# A minibinder for the chi subunit of DNA polymerase III

The surface this binder covers belongs to the chi subunit of DNA polymerase III from Rhodocyclaceae. It spans helices, strands and loops, where aromatic side chains, leucines and prolines lie among charged residues.

Target sequence: MAMPRVDFYHNAPDRLAVAVKLAHKSFANRLALVVIAPEERQAQAFDRQLWSLPPLAFTPHCRAESPLASETPIIIARHLGELPAHLRASLLLNLGQAVPEGYERFERILEIIGQDADERLPGRERVGHYKQAGCTVNFHDLGQQRAN

Starting binder, 63 residues with four helices: NSSSSSSLDNFLNFNDEEIIEEDSEDSKSWKIKMAKLMIRLAKESGDPEKYKKAIEYYEKATQ

Co-folded model of the target and the binder:
Amino acid sequence: MAMPRVDFYHNAPDRLAVAVKLAHKSFANRLALVVIAPEERQAQAFDRQLWSLPPLAFTPHCRAESPLASETPIIIARHLGELPAHLRASLLLNLGQAVPEGYERFERILEIIGQDADERLPGRERVGHYKQAGCTVNFHDLGQQRAN
Amino acid sequence: NSSSSSSLDNFLNFNDEEIIEEDSEDSKSWKIKMAKLMIRLAKESGDPEKYKKAIEYYEKATQ
Repeated sequence: MAMPRVDFYHNAPDRLAVAVKLAHKSFANRLALVVIAPEERQAQAFDRQLWSLPPLAFTPHCRAESPLASETPIIIARHLGELPAHLRASLLLNLGQAVPEGYERFERILEIIGQDADERLPGRERVGHYKQAGCTVNFHDLGQQRAN
Repeated sequence: NSSSSSSLDNFLNFNDEEIIEEDSEDSKSWKIKMAKLMIRLAKESGDPEKYKKAIEYYEKATQ
């Protein structure tokens, strides 16, 4: 059984802004995406920003409980148990601090680690989990890009 | 700037062959379909500002 490929975007100056950018890029590439946002305020902030930023870009998205979810390329859920069993998405974007239970059903997992200590330690633990589970783990240093 | 290509661009590209689009006709049809979906999502939200933005997006997709 092939385990997911996991890509970590670390040193993110604004974790939510990176998540929104990744969601827009997923839609632009016609890749269906599930976004796990365990906390309601986090889900609401992500939804609000995805509607608004950048002002001229607009990516169709909805919550997993929406009757339009089966037609919508970007789905926001609090956990993977909310998803229909037949939902077809190859990408998972994790906004939580823990590895989402059931992540193995996805081909690729997008992870973001901010700059604060309270994000770095849980992020390091998620990296360890994915490696121990046999996932291919890649790293993308967002601080390096800004440093140029 | 030493970045040769955006990490986000390279990462989201599983493989260029996997994302090969058909003719511009298919691309335009898909964009219109998504724009109509956006309007339905905005109506579901009940938020007039989201509806206004969805209409603007639809107009751009049909240009």

All structures and outcomes here are computed predictions, untested by experiment. Each step makes replacements in the best binder so far, called the parent sequence.

## 1. Leu8Met + Met38Leu + Leu41Tyr + Lys50Leu

This variant is predicted to associate with the target less readily than the parent sequence. In the parent, binder Leu8 touches target Lys21, binder Met38 and Leu41 flank target Pro60, and binder Lys50 pairs with target Asp47. The variant cannot be placed reliably, so contacts single out no culprit.

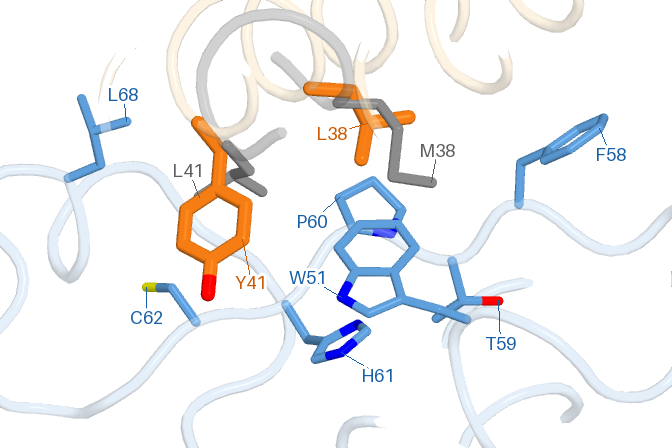
Leu41Tyr and Met38Leu near target Trp51, Pro60 and Leu68, with old side chains gray, new ones orange and target residues blue. In every panel, a dashed line is a polar contact in that particular model; a bond that most other predictions lack is treated as absent in the text.

## 2. Asp23Met + Met34Asn + Met38Tyr + Lys50Met

For predicted binding, this combination is beneficial, and it becomes the parent sequence. On binder helix 3, Tyr38 lays a ring against the target residues that methionine covered: Trp51, Phe58, Thr59 and Pro60. Binder Asn34 keeps target Phe27 and Pro60, trading Pro73 for Phe58. Binder Met50 stays on target Trp51 without the salt bridge, while binder Met23 only grazes target Arg30. Aromatic packing may help, but the four replacements share the credit.

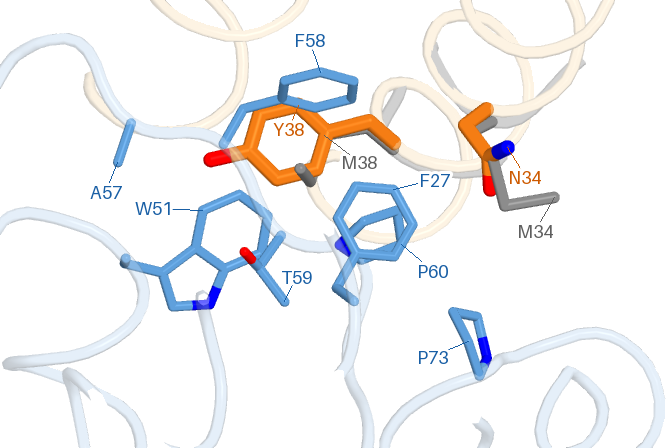
Met38Tyr and Met34Asn near target Phe27, Trp51, Phe58 and Pro60.

## 3. Asn34Met

With Asn34Met, the modelled complex forms far less readily. Asparagine rests on target Phe27, Phe58 and Pro60, whereas restoring methionine leaves no dependable binding mode. Since the starting binder accommodates methionine, context seems to matter: perhaps the longer chain crowds binder Tyr38, one turn away.

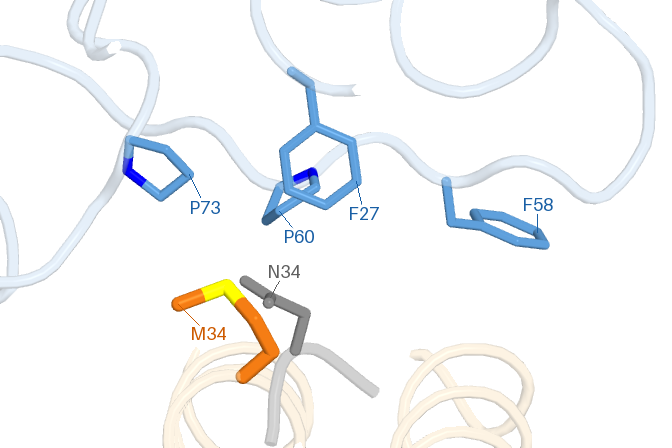
Asn34Met near target Phe27, Phe58, Pro60 and Pro73.

## 4. Phe11Leu + Phe14Tyr + Arg40Lys + Leu41Val

Where these replacements are made, predicted affinity slips, and the binder shifts. Its Leu11 loses target Leu142 and a backbone hydrogen bond to target Tyr9, and its Tyr14 leaves target Leu31 and Leu91. Binder Lys40 preserves the salt bridge to target Glu71, but the shorter Val41 misses target Pro60, His61 and Cys62. Reduced nonpolar packing plausibly explains the decline.

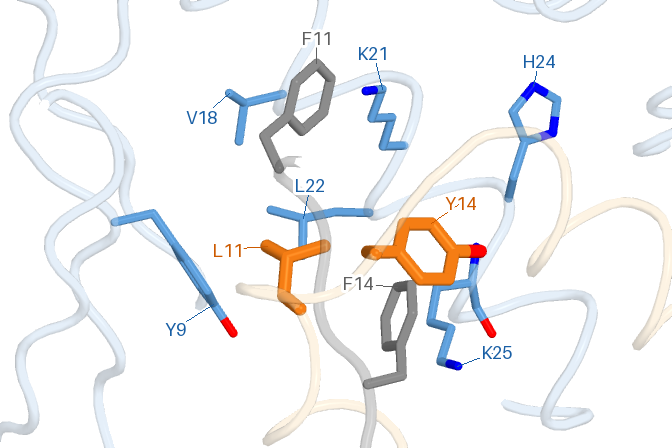
Phe14Tyr and Phe11Leu near target Tyr9, Lys21, Leu22 and Lys25, with the old binder overlaid on the new pose.

## 5. Phe11Asn + Glu22Ile

The Phe11Asn + Glu22Ile variant is expected to associate less readily than the parent sequence. On binder helix 1, the small, polar Asn11 keeps target Leu142 but loses Tyr9 and Leu22. Binder Ile22 gives up glutamate's faint contacts. The missing ring is the likelier cause, though it is not isolated.

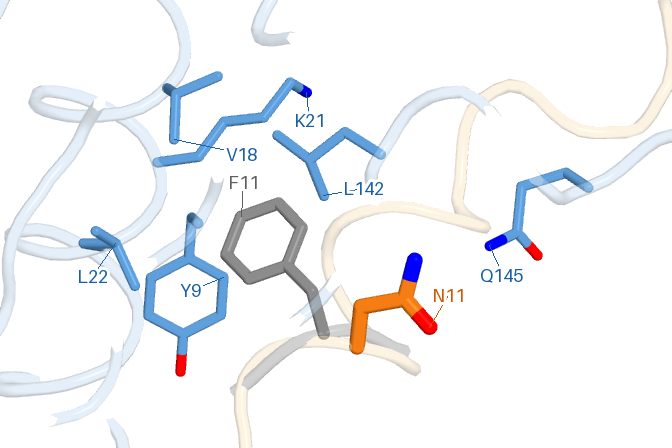
Phe11Asn near target Tyr9, Leu22 and Leu142.

## 6. Tyr38Phe + Tyr57Met

For computed binding, Tyr38Phe + Tyr57Met is detrimental. Binder Phe38 keeps tyrosine's partners, and Met57, on helix 4, still meets target Phe58. The binder moves, however, and its Phe14 loses target Leu91. The contacts leave open whether the lost hydroxyl or the lost ring matters.

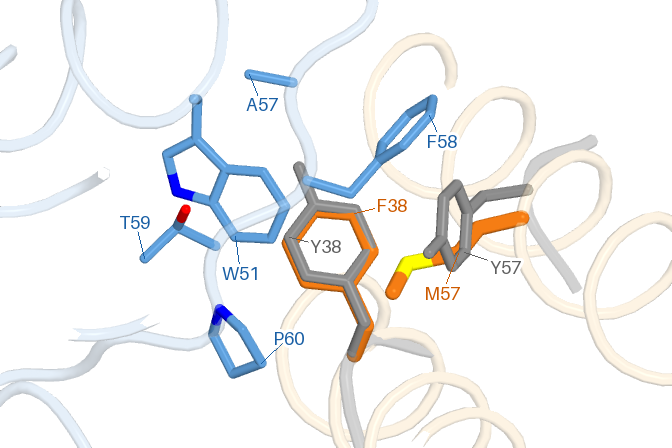
Tyr38Phe and Tyr57Met near target Trp51, Phe58 and Pro60.

## 7. Asn10Ser

With Asn10Ser, the complex is predicted to form about as readily as before. Neither polar side chain at this helix 1 position holds a lasting contact with the target, and the parent sequence stays.

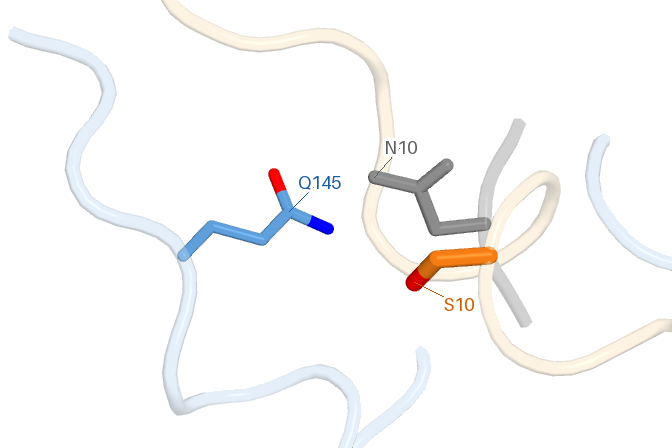
Asn10Ser near target Gln145.

## 8. Asn10Ser + Asp26Asn

Where Asn10Ser + Asp26Asn is introduced, predicted affinity climbs, and both replacements carry forward. Serine alone is neutral, which points to Asn26. In this binder loop, aspartate has no regular partner, but asparagine hydrogen-bonds to target Arg30 and the backbone of target Ala28. An amide can both donate and accept hydrogen bonds, which probably suits this spot.

The binder also resettles: its Asp9 pairs with target Arg5 and its Asp16 reaches target Pro54, while its Leu12 and Phe14 surrender some packing.

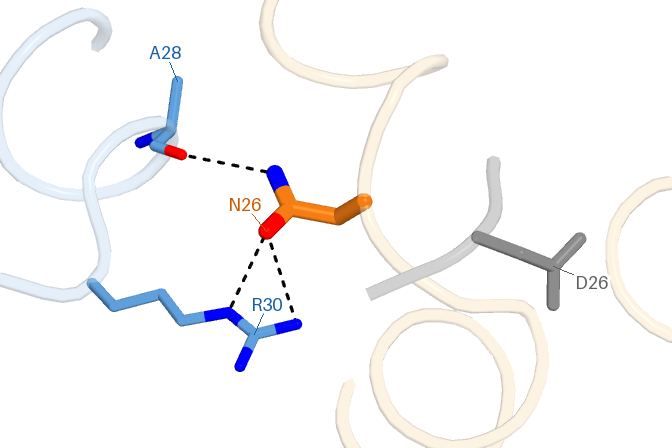
Asp26Asn near target Ala28 and Arg30, with the old binder overlaid on the new pose.

## 9. Asn15His + Tyr57Trp

The Asn15His + Tyr57Trp variant is modelled as associating far less readily than the parent sequence. Binder loop position 15 remains unengaged, and Trp57 retains target Phe58. Yet the binder shifts, taking its Asp16 off target Pro54 and its Ile19 off target Lys21 and His24. The damage may therefore be indirect, through helix 2.

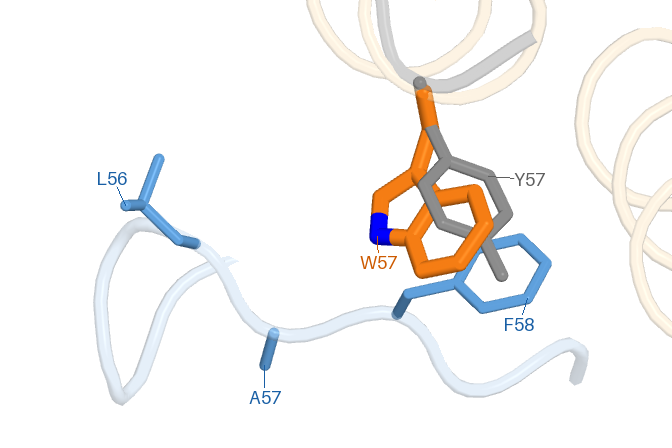
Tyr57Trp near target Leu56, Ala57 and Phe58.

## 10. Met23Leu + Asn34Leu

For predicted binding, Met23Leu + Asn34Leu is strongly detrimental. In the parent sequence, Met23 now lies against target His24, Ala28 and Ala57, and Asn34 against target Phe27 and Pro60. The variant finds no convincing placement. Branched, nonpolar leucine may fit either site poorly, and step 3 casts suspicion on position 34.

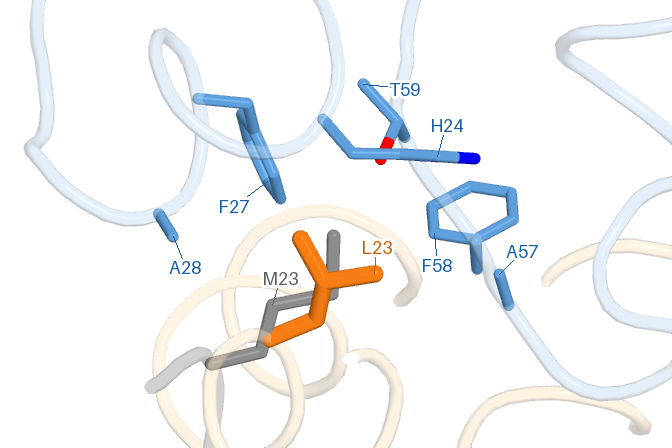
Met23Leu near target His24, Ala28 and Ala57.

## 11. Leu8Met + Asn26Thr + Leu37Thr + Glu44Tyr

With these replacements, the computed complex forms far less readily, and its geometry is uncertain. They put at risk hydrogen bonds from binder Asn26 to target Ala28 and Arg30, and from binder Glu44 to target Ser66. They also remove binder Leu8, which meets target Lys25, Leu31 and Arg108, and binder Leu37, which covers target Pro60. Any could contribute.

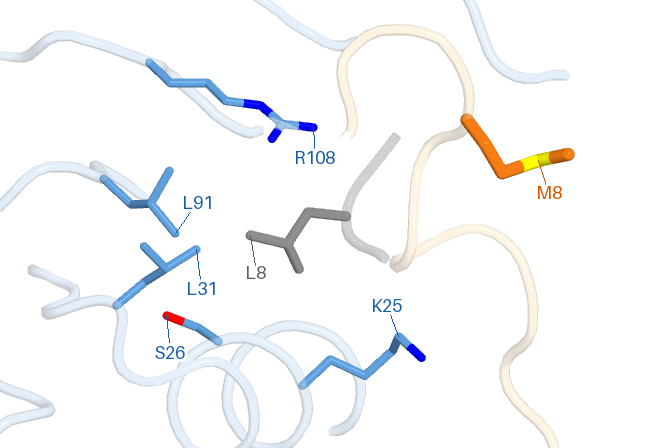
Leu8Met near target Lys25, Leu31 and Arg108, with the variant overlaid on the earlier pose.

## 12. Leu8Lys + Phe11His + Ile19Tyr + Ala42Leu

Where these four are introduced, expected affinity falls sharply. No reliable arrangement emerges, so explanations are tentative. Binder Lys8 would bring positive charge near target Lys25 and Arg108, and binder His11 polarity near target Leu22. The binder's enlarged residues 19 and 42 might crowd target His24 and Trp51, respectively.

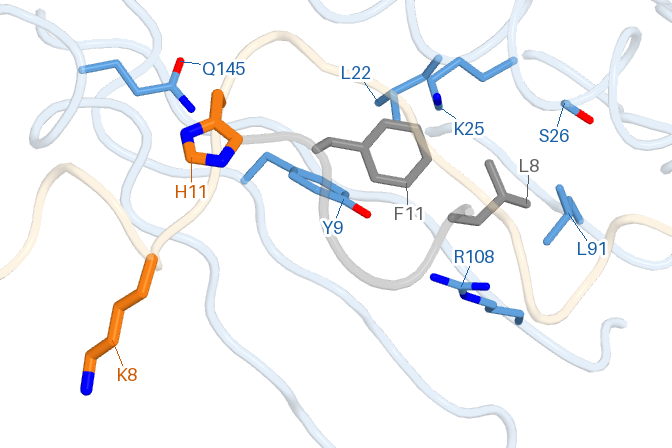
Phe11His and Leu8Lys near target Leu22, Lys25 and Arg108, with the variant overlaid on the earlier pose.

## 13. Phe11Trp + Leu41Phe

The Phe11Trp + Leu41Phe variant is predicted to associate far less readily, with no well-defined position on the target. In the parent sequence, Phe11 meets target Leu22 and Lys25, while Leu41 nestles among target Trp51, Pro60, His61, Cys62 and Leu68. One or both sites may lack room for added bulk.

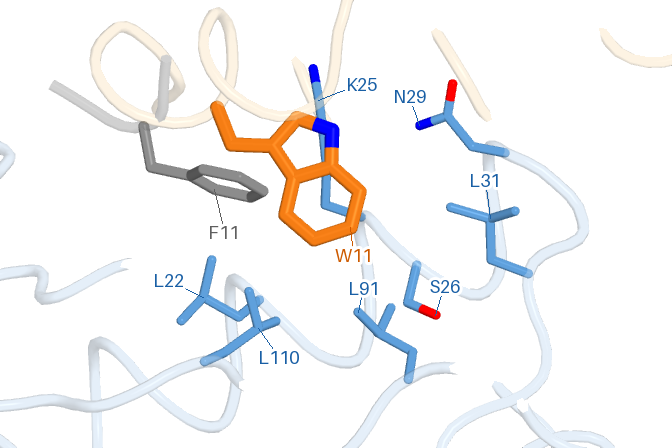
Phe11Trp near target Leu22, Lys25 and Ser26.

## 14. Phe14Leu

For modelled binding, Phe14Leu is beneficial, and it joins the parent sequence. This loop leucine keeps the ring's contacts with target Lys21, Leu22 and Lys25, though a backbone hydrogen bond to Lys21 disappears. Binder Asn13 gains one to target Lys25, and binder Ile20 reaches target Pro54. The smaller side chain may let its neighbours settle closer.

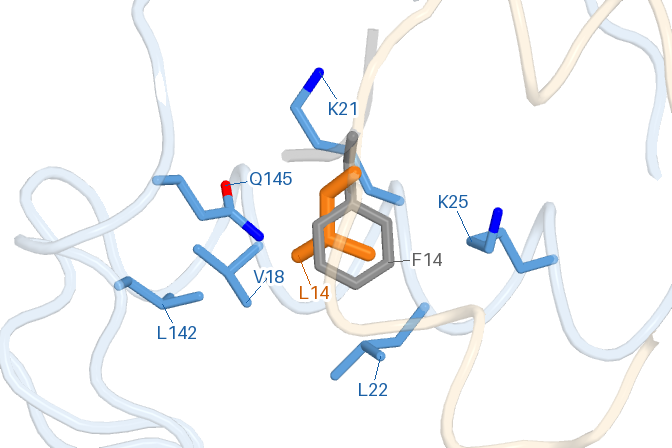
Phe14Leu near target Lys21, Leu22 and Lys25.

## 15. Tyr38Phe + Arg40Ala

With Tyr38Phe + Arg40Ala, the complex is expected to form less readily. Binder Phe38 again keeps its partners, but Ala40 loses the salt bridge to target Glu71 and merely brushes target Leu68. That offers a plausible cause, although both Phe38 variants decline, so the hydroxyl may also count.

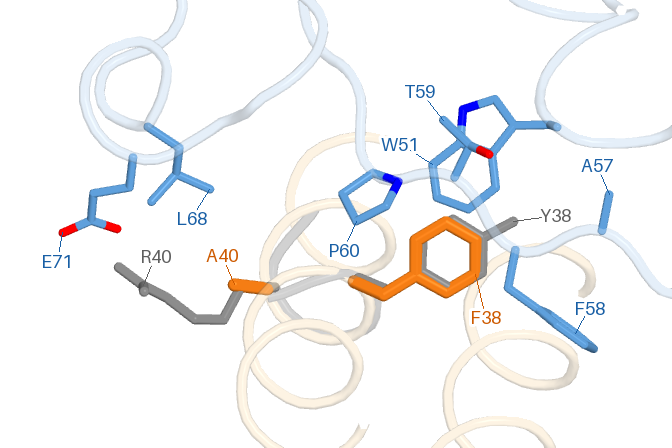
Tyr38Phe and Arg40Ala near target Trp51, Phe58, Leu68 and Glu71.

## 16. Ile19Ala

Where Ile19Ala is made, predicted affinity drops steeply. From binder helix 2, isoleucine contacts target Lys21, His24 and Lys25, whereas alanine holds none of them. The binder shifts, and its Asp9, Leu12 and Asn13 lose their links to target Arg5, His140 and Lys25, respectively. Ile19 thus appears to anchor this region, probably using the lysines' hydrocarbon stems as a nonpolar surface.

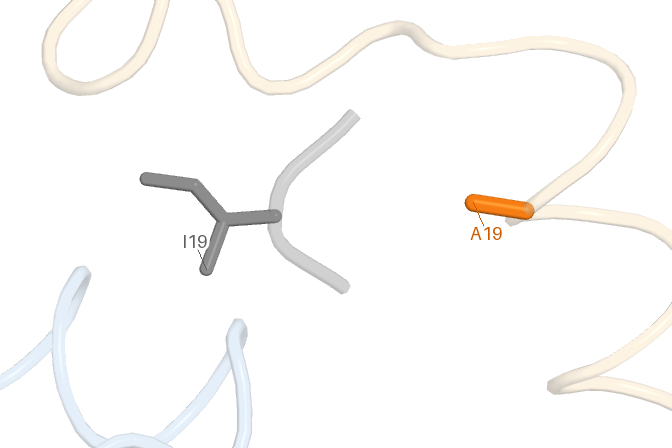
Ile19Ala, with the old binder overlaid on the new pose and no target residue close enough to draw.

## What this target wants

The best design comes from step 14 and is predicted to bind far better than the start. It carries Asn10Ser + Phe14Leu + Asp23Met + Asp26Asn + Met34Asn + Met38Tyr + Lys50Met.

Final sequence: NSSSSSSLDSFLNLNDEEIIEEMSENSKSWKIKNAKLYIRLAKESGDPEMYKKAIEYYEKATQ

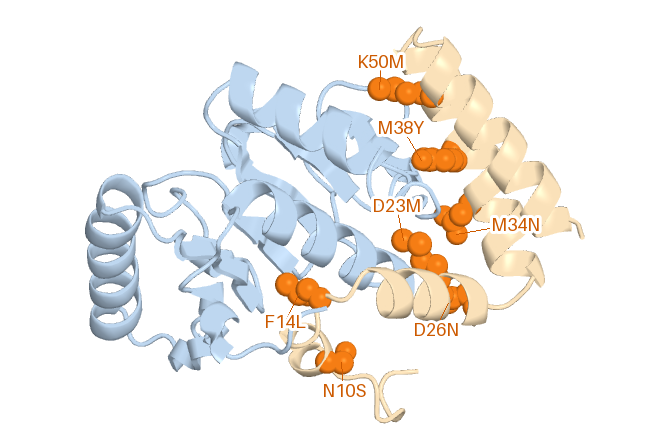
The final complex, with the target pale blue, the binder pale orange and side chains that differ from the start as orange spheres.

The predictions favor closely sized side chains over two patches. Around target Phe27, Trp51, Phe58 and Pro60, they favor a binder with compact Asn34, aromatic Tyr38 and aliphatic Leu41, edged by a positive residue 40 facing target Glu71. Along the target helix from Lys21 to Ala28, they favor nonpolar binder residues Phe11, Leu14, Ile19 and Met23, followed by a hydrogen-bonding amide at 26.

The evidence is cleanest at binder positions 14, 19, 26 and 34, and argues most directly against truncating Ile19 or restoring Met34 in the improved binder. More tentatively, because these replacements come in groups, the predictions favor avoiding polar residues at 11, size changes at 11 and 41, and the loss of either Tyr38 or Tyr57.